Student: The target is a bacterial mRNA interferase. The site mixes exposed backbone and hydrophobic side chains with several arginines, so a binder has to cover greasy surface while satisfying the polar groups beside it.

Target sequence: MVEVIQRGEIWVANLNPPRGQEIGKIRPVLVFQDNALTAIGTPMIIILPMTTQVYPSFKQWRITVTARNRLLRDCQVIVDQPRTLDRSRFGEGPLATLSTAEMEAVEHAFLGVCGMFHYAIHPR

Starting minibinder, 90 residues: SEELRALLKRKAEKNAGMPVNVSDKAYQKMVDYLKEDHGYSDKEIEEAFINATVYLSKFDPDNDLDPDGLLVMIPTENGPVALFSEEDDQ

Tutor: Every structure and binding outcome here is a computed prediction, and none is a measurement. Each trial edits the best design so far, the incumbent, which gives way only to an improvement.

Student: Trial 1 is S57L, in the binder's first strand, where the serine's backbone pairs with that of target I26. What happens?

Tutor: Predicted binding is weaker. The variant cannot be placed reliably on the target, so there are no contacts to explain the loss.

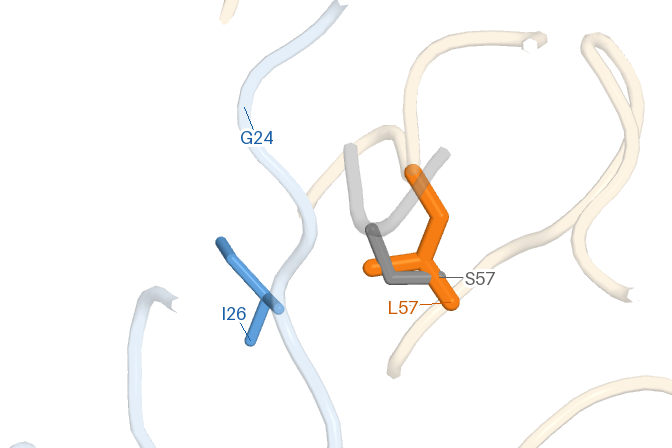
S57L near target G24 and I26, with the old side chain gray, the new one orange and target residues blue. These views use one predicted model apiece and draw its polar contacts as dashes; a bond that most other predictions lack is treated as absent in the text.

Student: Trial 2 is D88N, in the binder's tail. The aspartate only grazes target Q53.

Tutor: Predicted binding is essentially unchanged, and the starting design stays. The asparagine brushes target Q53 and Y55, probably too lightly for the lost charge to matter.

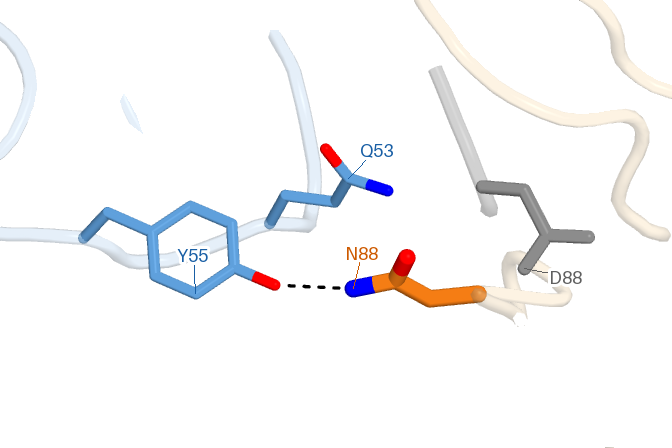
D88N beside target Q53 and Y55.

Student: Trial 3, F59G, removes a loop phenylalanine that has no lasting contact with the target.

Tutor: This is predicted to boost binding greatly, giving a new incumbent. The glycine just reaches target K25, while binder S57 gains a hydrogen bond to the target I26 backbone and binder F84 meets target L95. Glycine's flexibility may let the neighboring strand settle better.

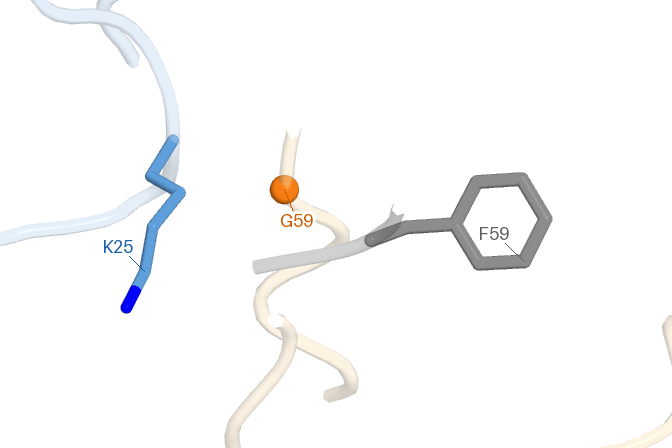
F59G near target K25, with the old binder laid onto the new pose.

Student: Trial 4 is Y33V/V81A. In the second helix, Y33 rests on target L72 and R73 and hydrogen-bonds to the target D74 backbone. V81, in the third strand, lies against target R70 and L72.

Tutor: Predicted binding is stronger, and both edits carry forward. V33 still touches target R73, and A81 keeps both neighbors. Target R73 now forms a salt bridge with binder D89 but also sits near the positive binder K29. Less bulk may ease the fit, though neither edit can be credited alone.

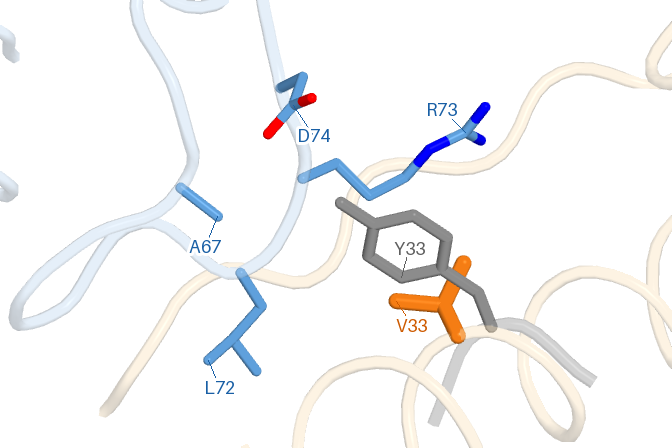
Y33V with target L72, R73 and D74.

Student: Trial 5, K29E, reverses the charge of that second-helix lysine near target R73.

Tutor: Predicted binding is much stronger, so K29E joins the incumbent. The glutamate forms a salt bridge with target R73, and turning repulsion into attraction is the likely gain. Elsewhere, binder L56 now pairs with the target I26 backbone, S57 switches to target R27, and M18 meets target I23.

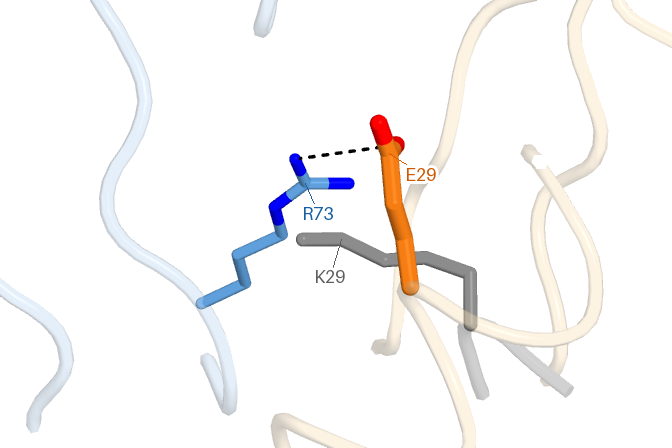
K29E beside target R73.

Student: Trial 6 is L56W, at the first-strand leucine that pairs with target I26. How does it fare?

Tutor: It is predicted to diminish binding. The tryptophan finds no stable contact, the backbone pairing disappears, and binder S57 lets go of target R27. The large ring probably disturbs how the strand lies.

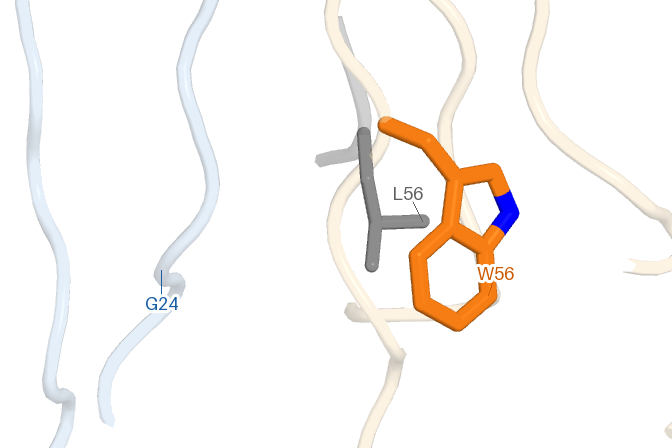
L56W near target G24.

Student: Trial 7 is P80R, in the third strand. The proline touches target E92, and its backbone hydrogen-bonds to target R70.

Tutor: Predicted binding is far weaker. The arginine keeps both contacts and adds a salt bridge to target E92, but the binder loses its L56 pairing and its S57 bond to target R27. Proline's rigidity may hold a geometry worth more than an extra charge pair.

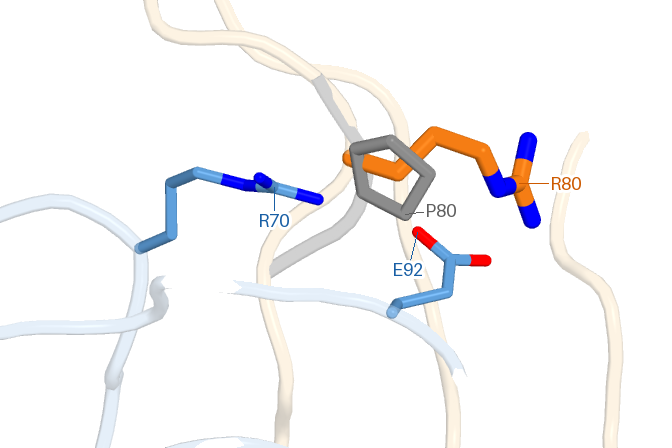
P80R with target R70 and E92.

Student: Trial 8 is Y55F/E87R. The binder's first-strand Y55 leans on target I26, and its tail residue E87 skims target Q53.

Tutor: Together they are predicted to diminish binding sharply. Both new residues keep those contacts, but binder E86 moves its salt bridge from target R27 to R73, and the L56 pairing goes. A new positive charge may rearrange the tail, though the missing hydroxyl could also matter.

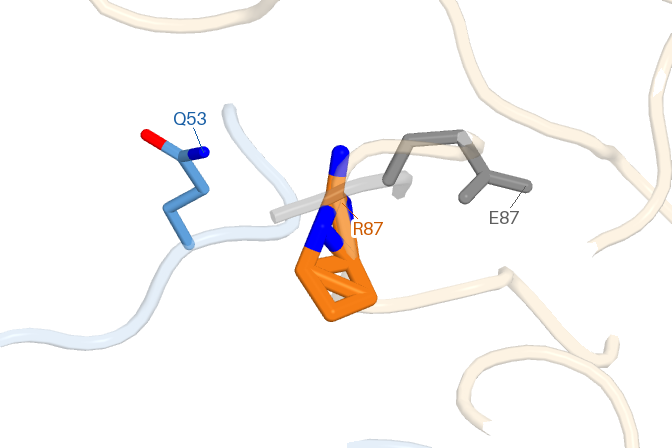
E87R near target Q53, with the old binder laid onto the new pose.

Student: What about trial 9, A16S? This first-helix alanine makes no consistent target contact.

Tutor: Predicted binding stays about level, so the edit is not kept. The serine only brushes target I23, which suggests a peripheral position with room for a hydroxyl.

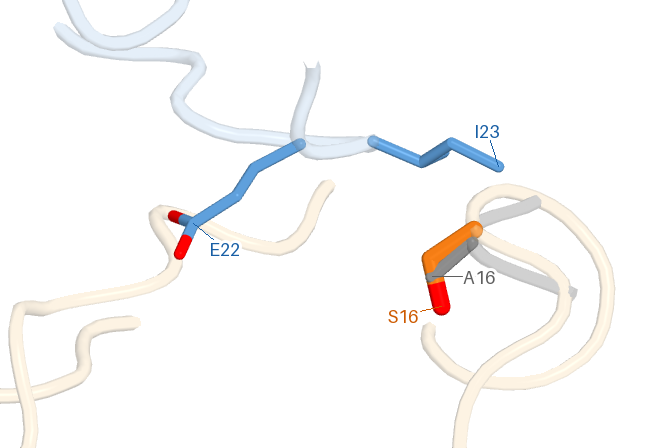
A16S near target E22 and I23.

Student: Trial 10 is A82Q. This third-strand alanine pairs with the backbone of target R70 and L72 and sits against target L95.

Tutor: Much weaker binding is predicted. The glutamine keeps the backbone bonds but meets target P28 and L71 instead of L95, and the binder shifts, losing its L56 pairing. A long polar side chain seems ill suited to this tight hydrophobic spot.

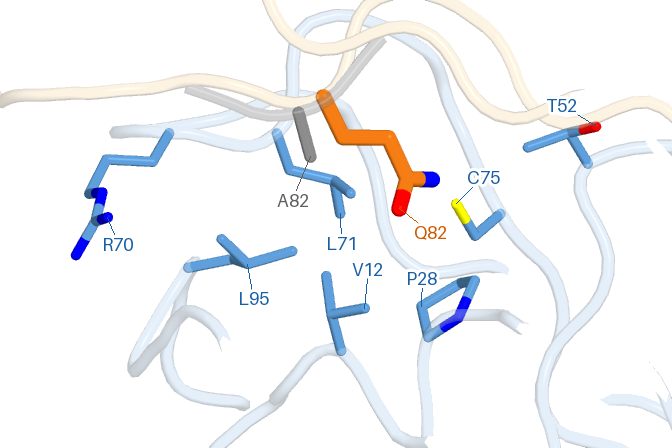
A82Q among target P28, R70, L71 and L95.

Student: Trial 11 is A81G/S85I, both in the third strand. A81 contacts target R70 and L72, and S85 hydrogen-bonds to target R73.

Tutor: The pair is predicted to diminish binding. The glycine hardly reaches its two neighbors, and the isoleucine lies against target R73 without the hydrogen bond. Either a looser strand or the lost bond could be responsible.

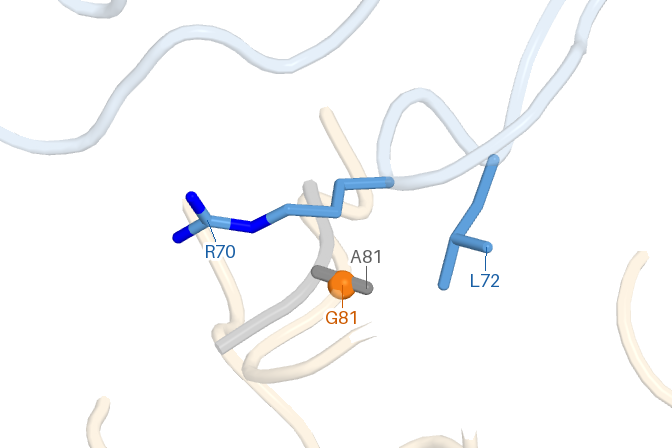
A81G beside target R70 and L72.

Student: Trial 12 is A16S/A81G, changing the alanine with no regular contact and the one against target R70 and L72.

Tutor: Here predicted binding is far weaker. S16 makes no lasting contact, and G81 again loses most of its packing. Since A16S alone is neutral, the glycine is the likelier cause, perhaps because it removes a methyl group and makes the strand floppier.

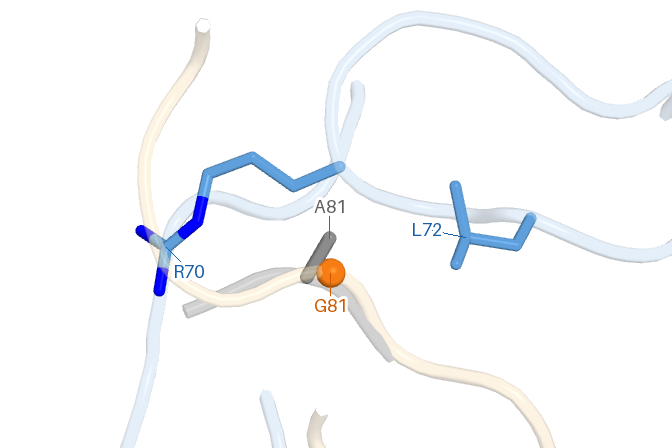
A81G, from A16S/A81G, with target R70 and L72.

Student: Trial 13 is L34R/A82P. L34, in the second helix, grazes target L72, while A82 pairs with target R70 and L72 and touches target L95.

Tutor: These edits are predicted to diminish binding greatly, and no trustworthy pose emerges. Proline lacks the amide hydrogen used in strand pairing, a plausible cause, but the arginine might also upset the binder's fold.

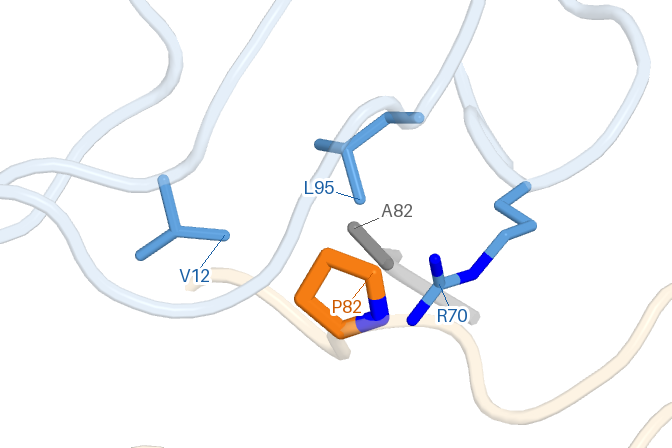
A82P with target V12, R70 and L95.

Student: Trial 14 is A16N/S57Y. A16 has no firm partner on the target, and S57 hydrogen-bonds to target R27.

Tutor: Predicted binding is much weaker. The asparagine skims target I23. The tyrosine keeps a bond to target R27 and presses on target I26 and R27, but binder L56 and K58 lose their backbone pairings. Taken with S57L, this suggests that bulk at 57 displaces the strand, although A16N is not tested alone.

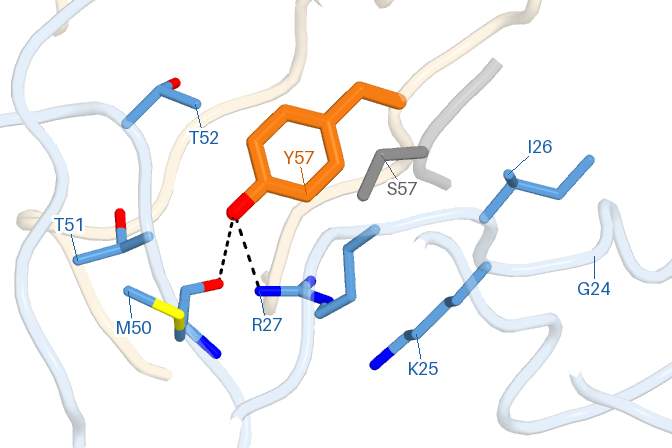
S57Y among target G24, K25, I26 and R27.

Student: Trial 15 is A82L/D88A, at the alanine against target L95 and the aspartate grazing target Q53.

Tutor: Weaker binding is predicted. L82 keeps the alanine's contacts and adds target P28, and A88 still skims target Q53, yet the binder's L56 and K58 pairings vanish. As with glutamine, extra volume at 82 may lever the binder out of position, though D88A could contribute.

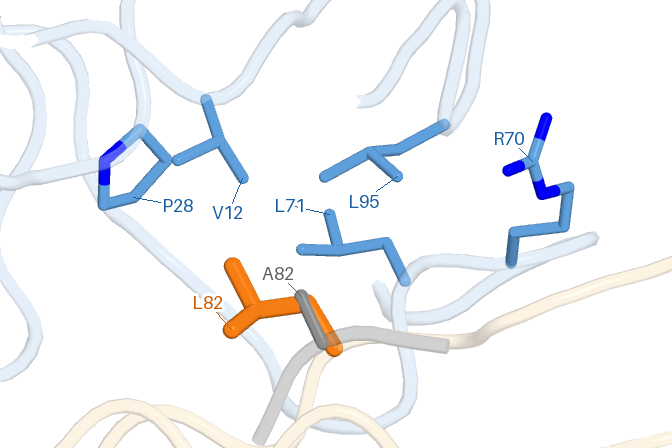
A82L among target V12, P28, R70 and L95.

Student: Trial 16 is K58I. This loop lysine lies on target I23 and pairs with the backbone of target G24.

Tutor: The edit is predicted to diminish binding severely. The isoleucine still touches target I23, but the backbone bonds to target G24 and, from binder L56, to target I26 are lost. A side chain branched close to the backbone may not suit this loop's shape.

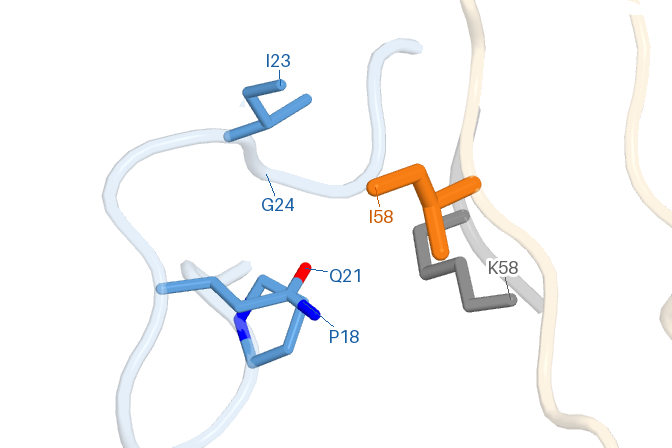
K58I near target I23 and G24.

Student: Trial 17 is A81E, at the alanine resting on target R70 and L72.

Tutor: Predicted binding is about the same, and the incumbent stands. The glutamate contacts both residues with no salt bridge appearing. This position seems to need a side chain while tolerating different kinds.

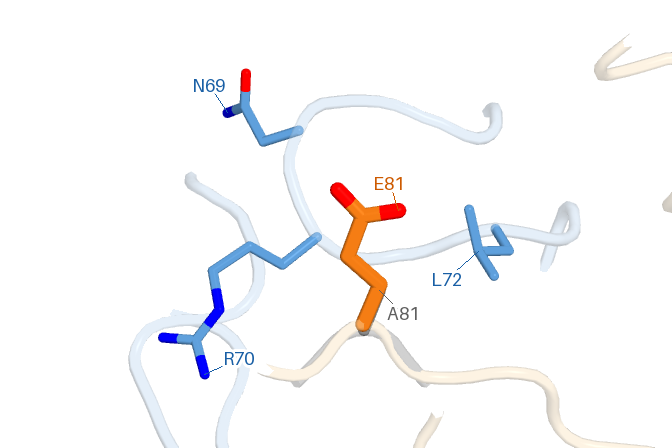
A81E with target N69, R70 and L72.

Student: Which design is best overall?

Tutor: The one from trial 5, carrying K29E/Y33V/F59G/V81A, with far stronger predicted binding than the start.

Its sequence: SEELRALLKRKAEKNAGMPVNVSDKAYQEMVDVLKEDHGYSDKEIEEAFINATVYLSKGDPDNDLDPDGLLVMIPTENGPAALFSEEDDQ

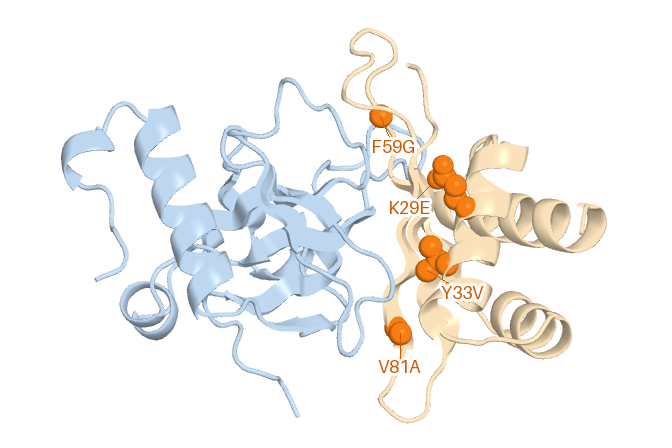
The final complex, with the target pale blue, the binder pale orange and side chains that differ from the start as orange spheres.

Student: So what does this target want from a binder?

Tutor: The predictions favor backbone pairing along two stretches: binder L56 and K58 with target I26 and G24, and binder A82 with target R70 and L72. Small side chains at binder 57 and 82 appear to preserve it, as do leucine at 56, lysine at 58 and proline at 80. Around them, binder Y55, L71, M73 and F84 cover target I26, V12 and P28, though no trial isolates their worth.

They also favor acidic and polar partners for the target's positive charges: binder E29 and S85 for target R73, E86 for target R27, and D66 for target K25. Of these, E29 has the most direct support. Glycine is favored in the binder's loop at 59 but apparently not in its strand at 81, where alanine or glutamate serves.

The things to avoid in the binder are a positive charge at 29, added bulk at 56, 57 or 82, and probably proline at 82. In these predictions, a new side-chain contact does not pay when backbone pairing is lost along with it.